# Designing a minibinder against a bacterial four-helix bundle protein

The site on this bacterial four-helix bundle protein poses a mixed chemical problem. Aromatic rings, which can be shielded from water, lie beside lysines and arginines, whose charged tips need water or a polar partner. A binder has to accommodate both, along with the loops near the target's N-terminus.

Target sequence: MTPSDTPSTIQAFTDLNVWKEGHKLVITVYRVTKSFPRTEVYSMVDQMRRSAASVTANIAEGFGRHTYKEKLQFYYLAQGSLVELKNFVLIARDVGYLAEVEFDQLQEQANLTHKLLQRFLQKTRSFLNPES

Starting design, a 72-residue minibinder: SPELTPNQRMYLIIEIVLDMFDAAERGATADEVEAMLEEYRAKNPAISDDFMAAVRNDPDYKKLMEQARRNQ

The predicted pose of the binder on its target:
């Protein structure tokens, strides 16, 4: 991602790079879970899609909150949802639902989103405690 | 272009600092990172001298510039 990709203002949660990377991850989860066994539709598929969508939902919620403390609560929830998704990705690989290329893609996208989310969290927290 | 609200200012600082940090990690030099910052200013008239000072005094900016200098 280049500097020219950042919008000139941040007016909506969709302008946040952390949301954009999380959204790509959500789309990938929806795509790869289409091939999971039909017996998993209301089990692993539902849980993976829900935890993935919760990442971006919590980012959006935190963006809309008024205080840094409230924002951080939701951003930490987003991180928790991402960790939950990472756990399911490992399970899905080990029970044979993911081809190696699908697992590698999900792992890479989840790790990139997590790195960006951790930095977004840390930078947001610095506004609550400006000397830390 | 009206002034940035406190929330808009905060998020713009966050996004700019994170973009510059990513660039430094990918090998951007100090001159290249500074050029990125000036490009953001050129694109947004609401970015004031005070905004630029806040970015340049941010501890994370100082850290990313240390990395960028090592990329020389």
């Amino acid at each position: 991602m280049t500097p020219s990709d950042t919008p000139s203002t941040i007016q909506a949660f969709t302008d946040l790079n952390v949301w954009k990377e999380g959204h790509k991850l959500v789309i990938t989860v929806y795509r790869v879970t289409k091939s999971f066994p039909r017996t998993e539709v209301y089990s692993m598929v539902d849980q993976m899609r829900r935890s993935a969508a919760s990442v971006t939902a919590n980012i959006a919620e935190g963006f809309g909150r008024h205080t840094y403390k409230e924002k951080l609560q939701f951003y930490y929830l987003a991180q928790g949802s991402l960790v939950e998704l990472k756990n399911f990705v490992l399970i899905a690989r080990d029970v044979g639902y993911l081809a190696e290329v699908e697992f590698d893609q999900l792992q890479e996208q989840a790790n990139l989103t997590h790195k960006l989310l951790q930095r977004f969290l840390q930078k947001t927290r610095s506004f609550l405690n400006p000397e830390s | 272009s009206p002034e940035l609200t406190p929330n808009q200012r905060m998020y713009l600082i966050i996004e700019i600092v994170l973009d510059m940090f990513d660039a430094a990690e990918r090998g951007a030099t100090a001159d290249e990172v500074e050029a990125m910052l000036e490009e953001y200013r050129a694109k947004n008239p609401a970015i004031s001298d005070d905004f630029m000072a806040a970015v340049r005094n941010d501890p994370d900016y100082k850290k990313l510039m240390e990395q960028a200098r090592r990329n020389q």

All structures and outcomes here were computed, with predicted complexes judged at their interface, and none was measured. Each variant made one mutation in the binder and was compared with the best design so far, initially the starting design.

## E39Q

E39Q, in binder helix 2, was predicted to be tolerated. Glu39 only grazed the target's Pro3 and Ser4, and glutamine grazed Pro3 alone. The charge apparently contributed little at this fringe, and the mutation was not kept.

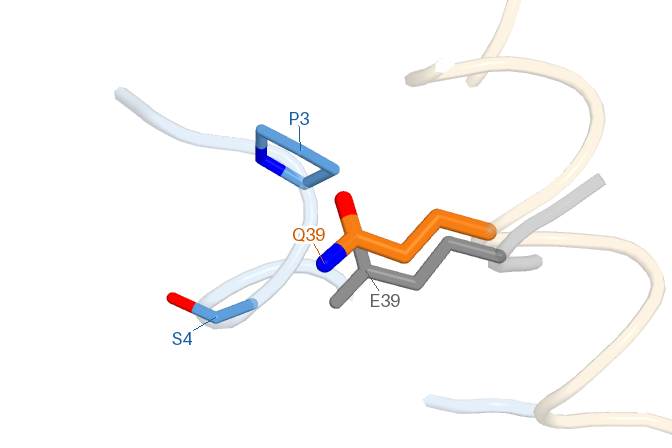
E39Q near target Pro3 and Ser4, with the old side chain gray, the new one orange and target residues blue. Only one of the repeated predictions is pictured each time, with dashes for its possible hydrogen bonds; the description keeps to bonds found in a majority of the models.

## D60Q

The D60Q variant was predicted to be severely damaging. Asp60, in binder helix 4, formed a salt bridge with target Lys123. Neutral glutamine still lay against the lysine but could not pair with its charge, which probably explains the loss. Binder Ile14 also lost contact with target Thr124.

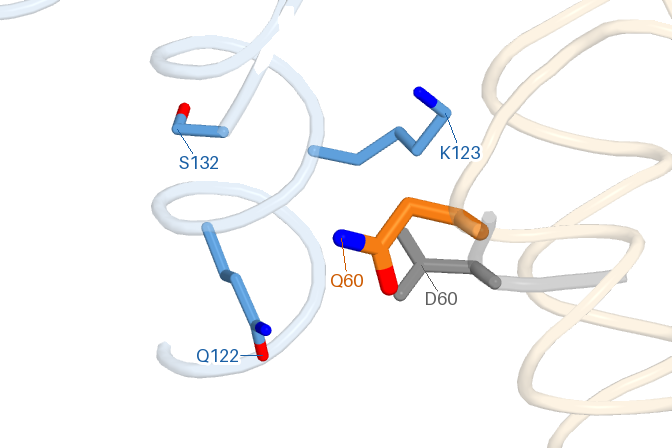
D60Q with target Gln122, Lys123 and Ser132.

## N44M

In a binder loop, N44M was predicted to be damaging. Asn44 rested against target Ser8 and hydrogen-bonded to its backbone. Methionine kept the contact but lacks an amide to make that bond. New contacts elsewhere, including a hydrogen bond from binder Lys43 to the backbone of target Pro3, evidently did not compensate.

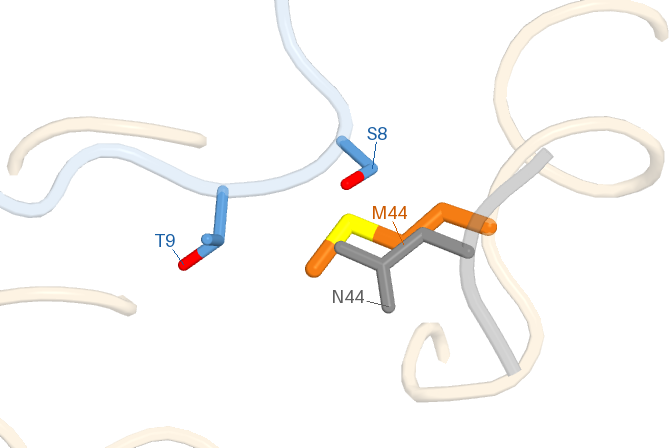
N44M beside target Ser8 and Thr9.

## M10E

M10E, in binder helix 1, was predicted to be severely damaging. Met10 nestled against the target's Tyr68, Lys71 and Phe127. Glutamate kept both aromatic neighbours and hydrogen-bonded to Tyr68, but lost Lys71. Stripping water from a carboxylate is costly, and one hydrogen bond probably could not repay that cost.

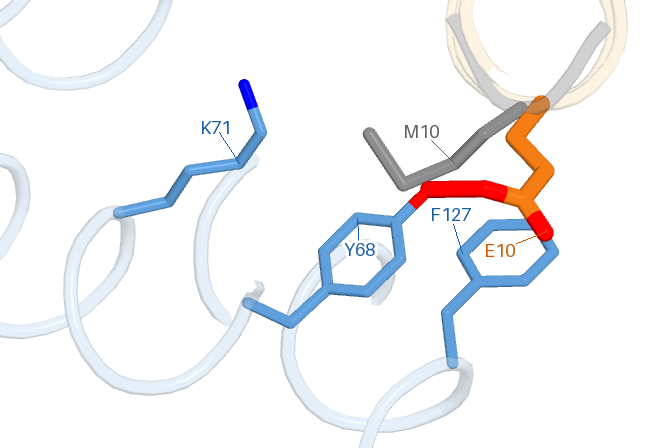
M10E among target Tyr68, Lys71 and Phe127.

## L12F

Enlarging a helix 1 side chain with L12F was predicted to be damaging. Leu12 touched target Ile10, whereas phenylalanine also reached Ser8 and Thr9 in the same loop. However, binder Ile14 lost target Thr124, and binder Asp19 lost its hydrogen bond to target Asn17. The ring may have nudged the helix out of position.

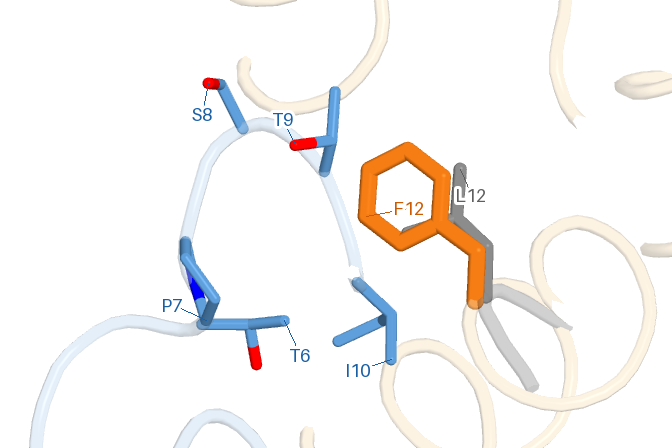
L12F along the target loop from Thr6 to Ile10.

## E25S

E25S was predicted to be damaging. From binder helix 1, Glu25 formed salt bridges with target Lys115 and Arg119. Serine, short and uncharged, made no lasting contact, and binder Leu18 also slipped away from target Phe120. The charge pairs may help hold this end of the helix down.

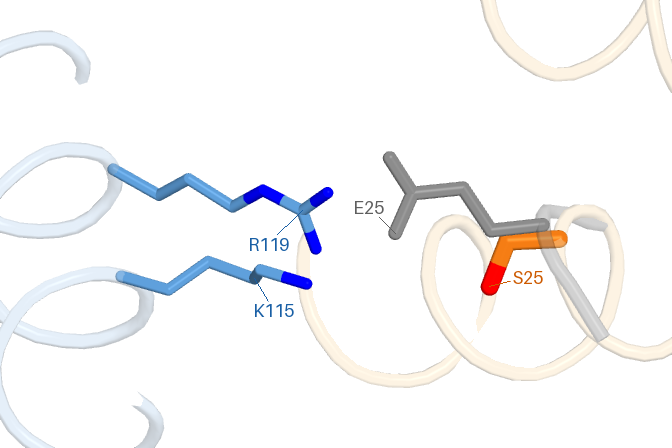
E25S opposite target Lys115 and Arg119.

## L18E

The helix 1 mutation L18E was predicted to be severely damaging. Leu18 lay against the target's Arg119, Phe120 and Lys123. Glutamate gained a salt bridge with Arg119 and contact with Leu116 but gave up Phe120 and Lys123, while binder Ile14 lost target Thr124 and Phe127. Despite the positive charges nearby, nonpolar contact seemed to matter more here.

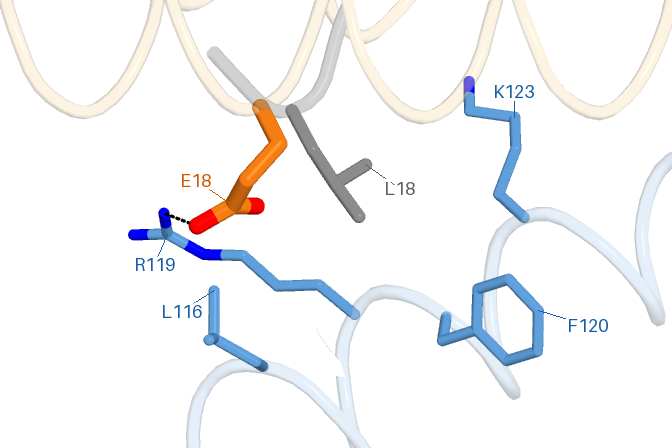
L18E with target Leu116, Arg119, Phe120 and Lys123.

## E15G

E15G was predicted to be damaging. Glu15, in binder helix 1, touched target Ile10 and Leu16 and hydrogen-bonded to Asn17, including its backbone. Glycine offered only a backbone hydrogen bond to target Thr6, and binder Asp19 ended up near the like charge of target Asp5. Losing the side-chain anchor probably mattered, and glycine also tends to destabilize helices.

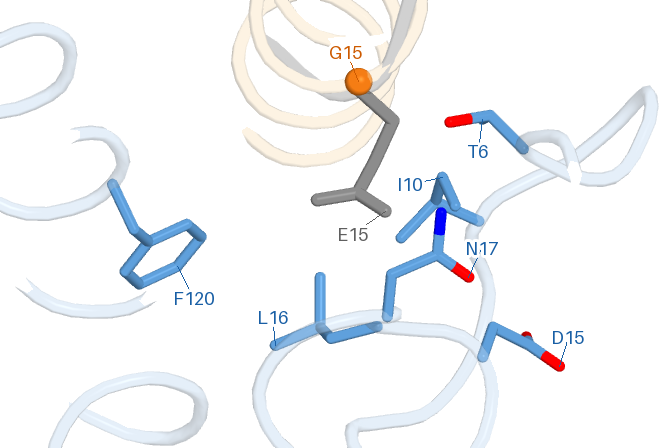
E15G with target Thr6, Ile10, Asp15, Leu16, Asn17 and Phe120.

## F21Y

Adding a hydroxyl through F21Y was predicted to be tolerated. Phe21, in binder helix 1, only brushed target Arg119, and tyrosine did the same. The hydroxyl found no partner on the target, and the starting design remained the best design so far.

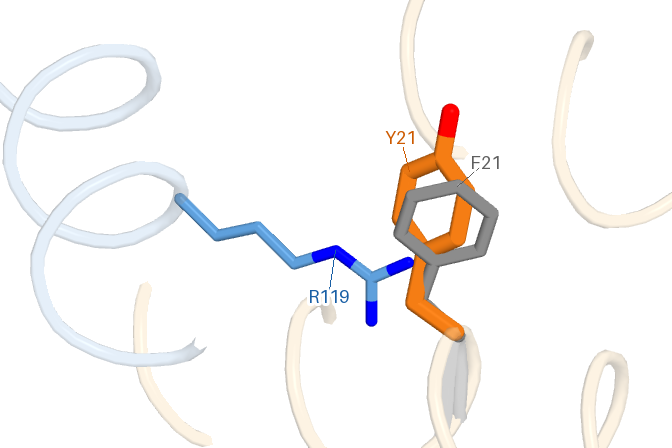
F21Y near target Arg119.

## L18T

L18T was predicted to be severely damaging. Of leucine's three target partners, threonine retained only Arg119, and binder Ile14 again lost target Thr124 and Phe127. A new salt bridge between binder Asp22 and target Lys115 did not rescue the variant. Both replacements of Leu18 abandoned Phe120 and Lys123, suggesting a need for nonpolar bulk with leucine's reach.

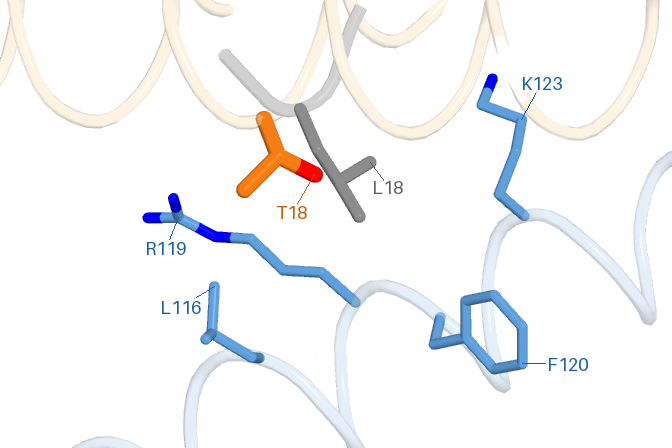
L18T with target Leu116, Arg119, Phe120 and Lys123.

## Q8W

Q8W, early in binder helix 1, was predicted to be severely damaging. Gln8 skimmed target Ile10 and Gln11, and tryptophan skimmed only Ile10. Binder Ile14 lost target Thr124, but these small contact changes do not explain so large an effect.

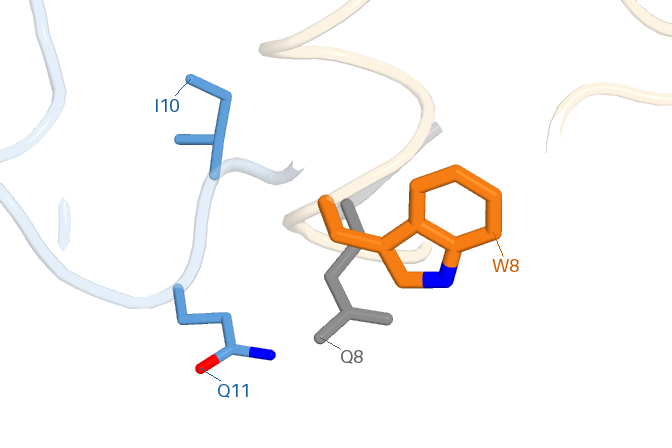
Q8W near target Ile10 and Gln11.

## N7D

Introducing a charge with N7D was predicted to be tolerated. Asn7, in binder helix 1, made glancing contact with target Arg65 and Lys71, and aspartate formed a salt bridge with Lys71. At an interface edge, such a pair may gain little over contact with water. The mutation was not carried forward.

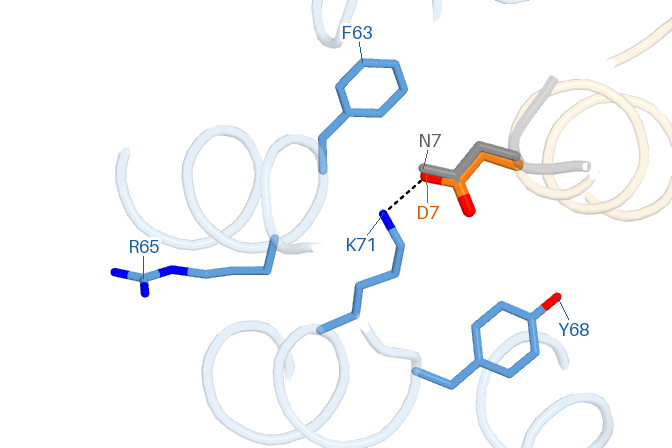
N7D with target Phe63, Arg65, Tyr68 and Lys71.

## I14A

I14A was predicted to be severely damaging. Ile14, in binder helix 1, fitted against the target's Phe120, Lys123, Thr124 and Phe127, whereas alanine reached only Lys123. Shrinking the side chain probably left a gap between the two phenylalanines, in the hydrophobic heart of the interface.

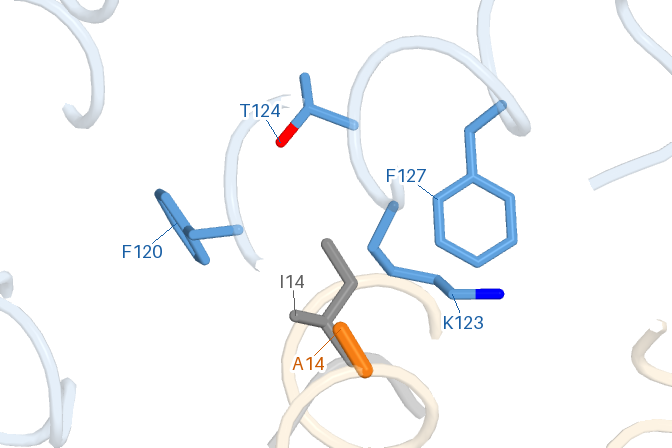
I14A facing target Phe120, Lys123, Thr124 and Phe127.

## F21W

F21W was predicted to be advantageous. Where binder Phe21 had only brushed target Arg119, tryptophan settled against it. The larger ring system plausibly covered more of the arginine than phenylalanine or tyrosine could. This variant became the best design so far.

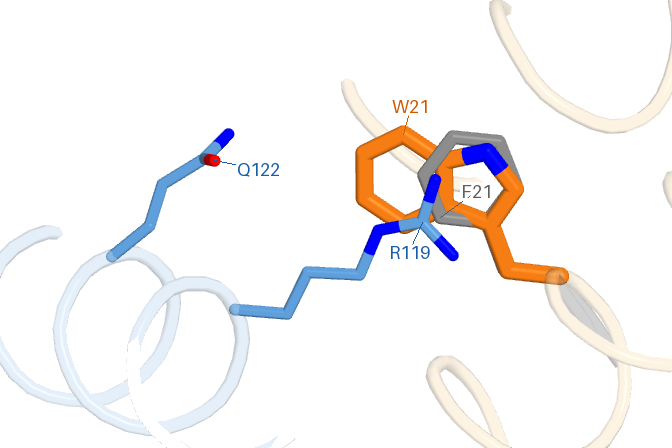
F21W beside target Arg119 and Gln122.

## E39Y

On the Trp21 design, E39Y was predicted to be tolerated. Binder Glu39 rested against target Pro3 in this model, while tyrosine made no persistent contact. As with glutamine, the outcome suggested that little depended on this position, and Glu39 stayed.

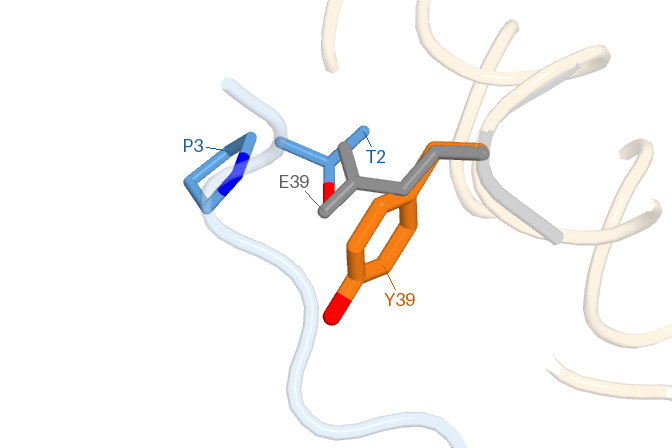
E39Y near target Thr2 and Pro3.

## W21M

W21M was predicted to be advantageous, even relative to tryptophan. Both binder side chains lay against target Arg119, so an aromatic ring was evidently unnecessary. Binder Asp60 lost some close contact with target Lys123 but kept its salt bridge. Flexible methionine may follow the arginine's shape better, although the contacts alone do not explain the gain. The Met21 variant became the best design so far.

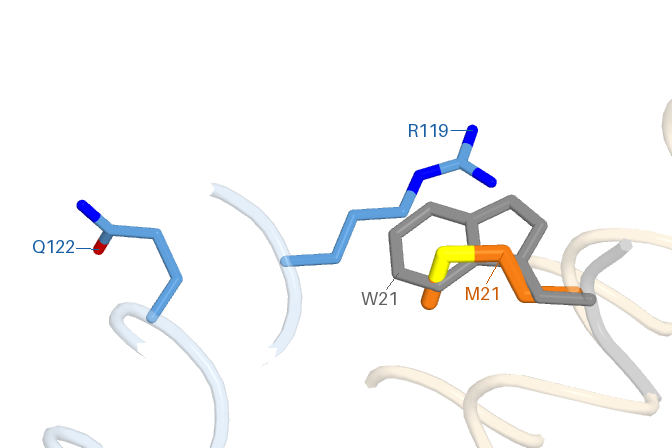
W21M beside target Arg119 and Gln122.

## D19Y

With Met21 in place, D19Y was predicted to be tolerated. Asp19, in binder helix 1, hydrogen-bonded to target Thr6 and Asn17. Tyrosine instead leaned against the target's Met1, Thr2 and Pro3. The new surface contact may have offset the lost bonds, and the mutation was not adopted.

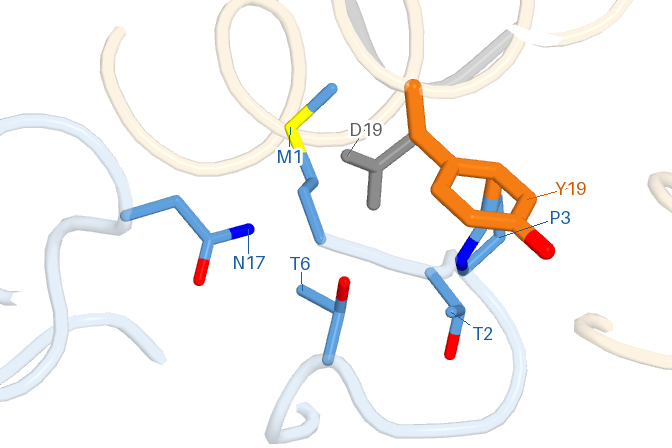
D19Y with target Met1, Thr2, Pro3, Thr6 and Asn17.

## N7S

N7S was predicted to be tolerated. Binder Asn7 lightly touched target Phe63 and Lys71 in this design, and the smaller serine lightly touched only Lys71. There was apparently little to lose, and the best design so far was unchanged.

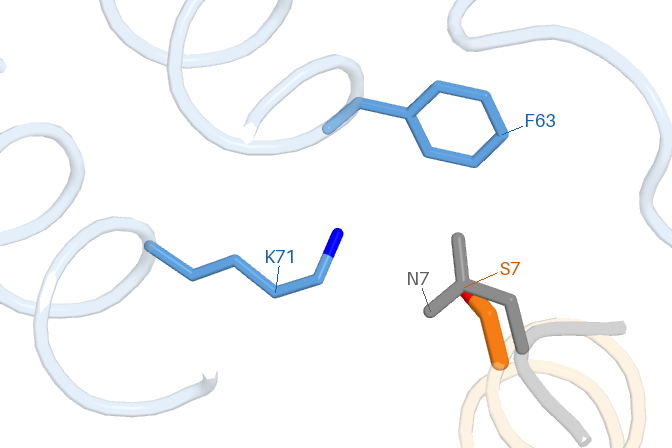
N7S near target Phe63 and Lys71.

## N7L

The nonpolar mutation N7L was predicted to be tolerated. Leucine made fuller contact with target Lys71 than asparagine had, but binder Met10 lost its own contact with that lysine, perhaps an even trade. Charged, small and hydrophobic replacements had all left the outcome much the same, and Asn7 was retained.

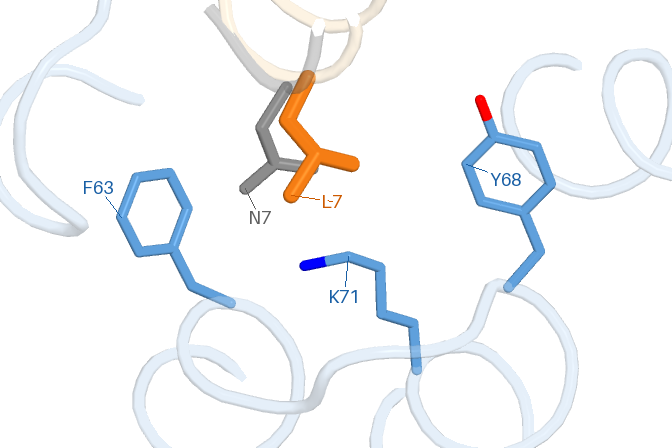
N7L with target Phe63, Tyr68 and Lys71.

## The final design

The best design overall differed from the start only by F21M, reached by way of tryptophan. It was predicted to improve on the starting design, and its interface was modelled with confidence.

Final sequence: SPELTPNQRMYLIIEIVLDMMDAAERGATADEVEAMLEEYRAKNPAISDDFMAAVRNDPDYKKLMEQARRNQ

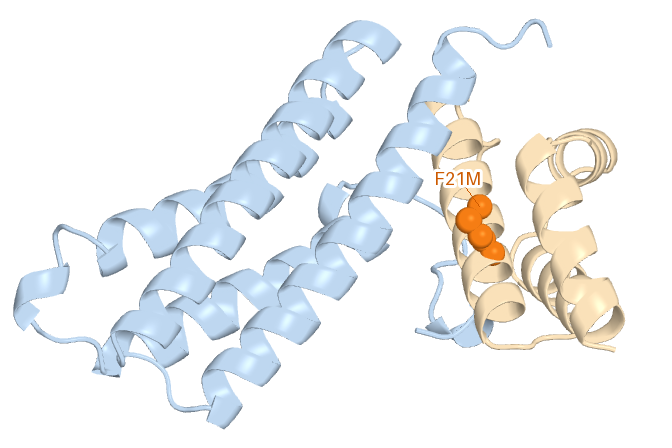
The final complex, with the target pale blue, the binder pale orange and the changed side chain as orange spheres.

## What this target wants from a binder

The predictions favored a nonpolar stripe along binder helix 1, with Met10, Ile14 and Leu18 covering the target's Tyr68, Phe120 and Phe127 and the adjacent lysines. Binder Tyr11, which hydrogen-bonded to target Lys71 and Tyr75, and Ile13 added to this face but were never mutated. At binder position 21, methionine fared best against target Arg119, followed by tryptophan.

Around that stripe, the models preferred acidic side chains at binder position 25, for target Lys115 and Arg119, and position 60, for target Lys123. They also favored hydrogen bonding from binder Glu15 to target Asn17 and from binder Asn44 to the backbone of target Ser8. Binder positions 7, 19 and 39 accepted every replacement tried.

The predictions argued against shrinking or charging the nonpolar stripe, even to gain a salt bridge, against removing those polar anchors, and against bulky rings at binder positions 8 and 12.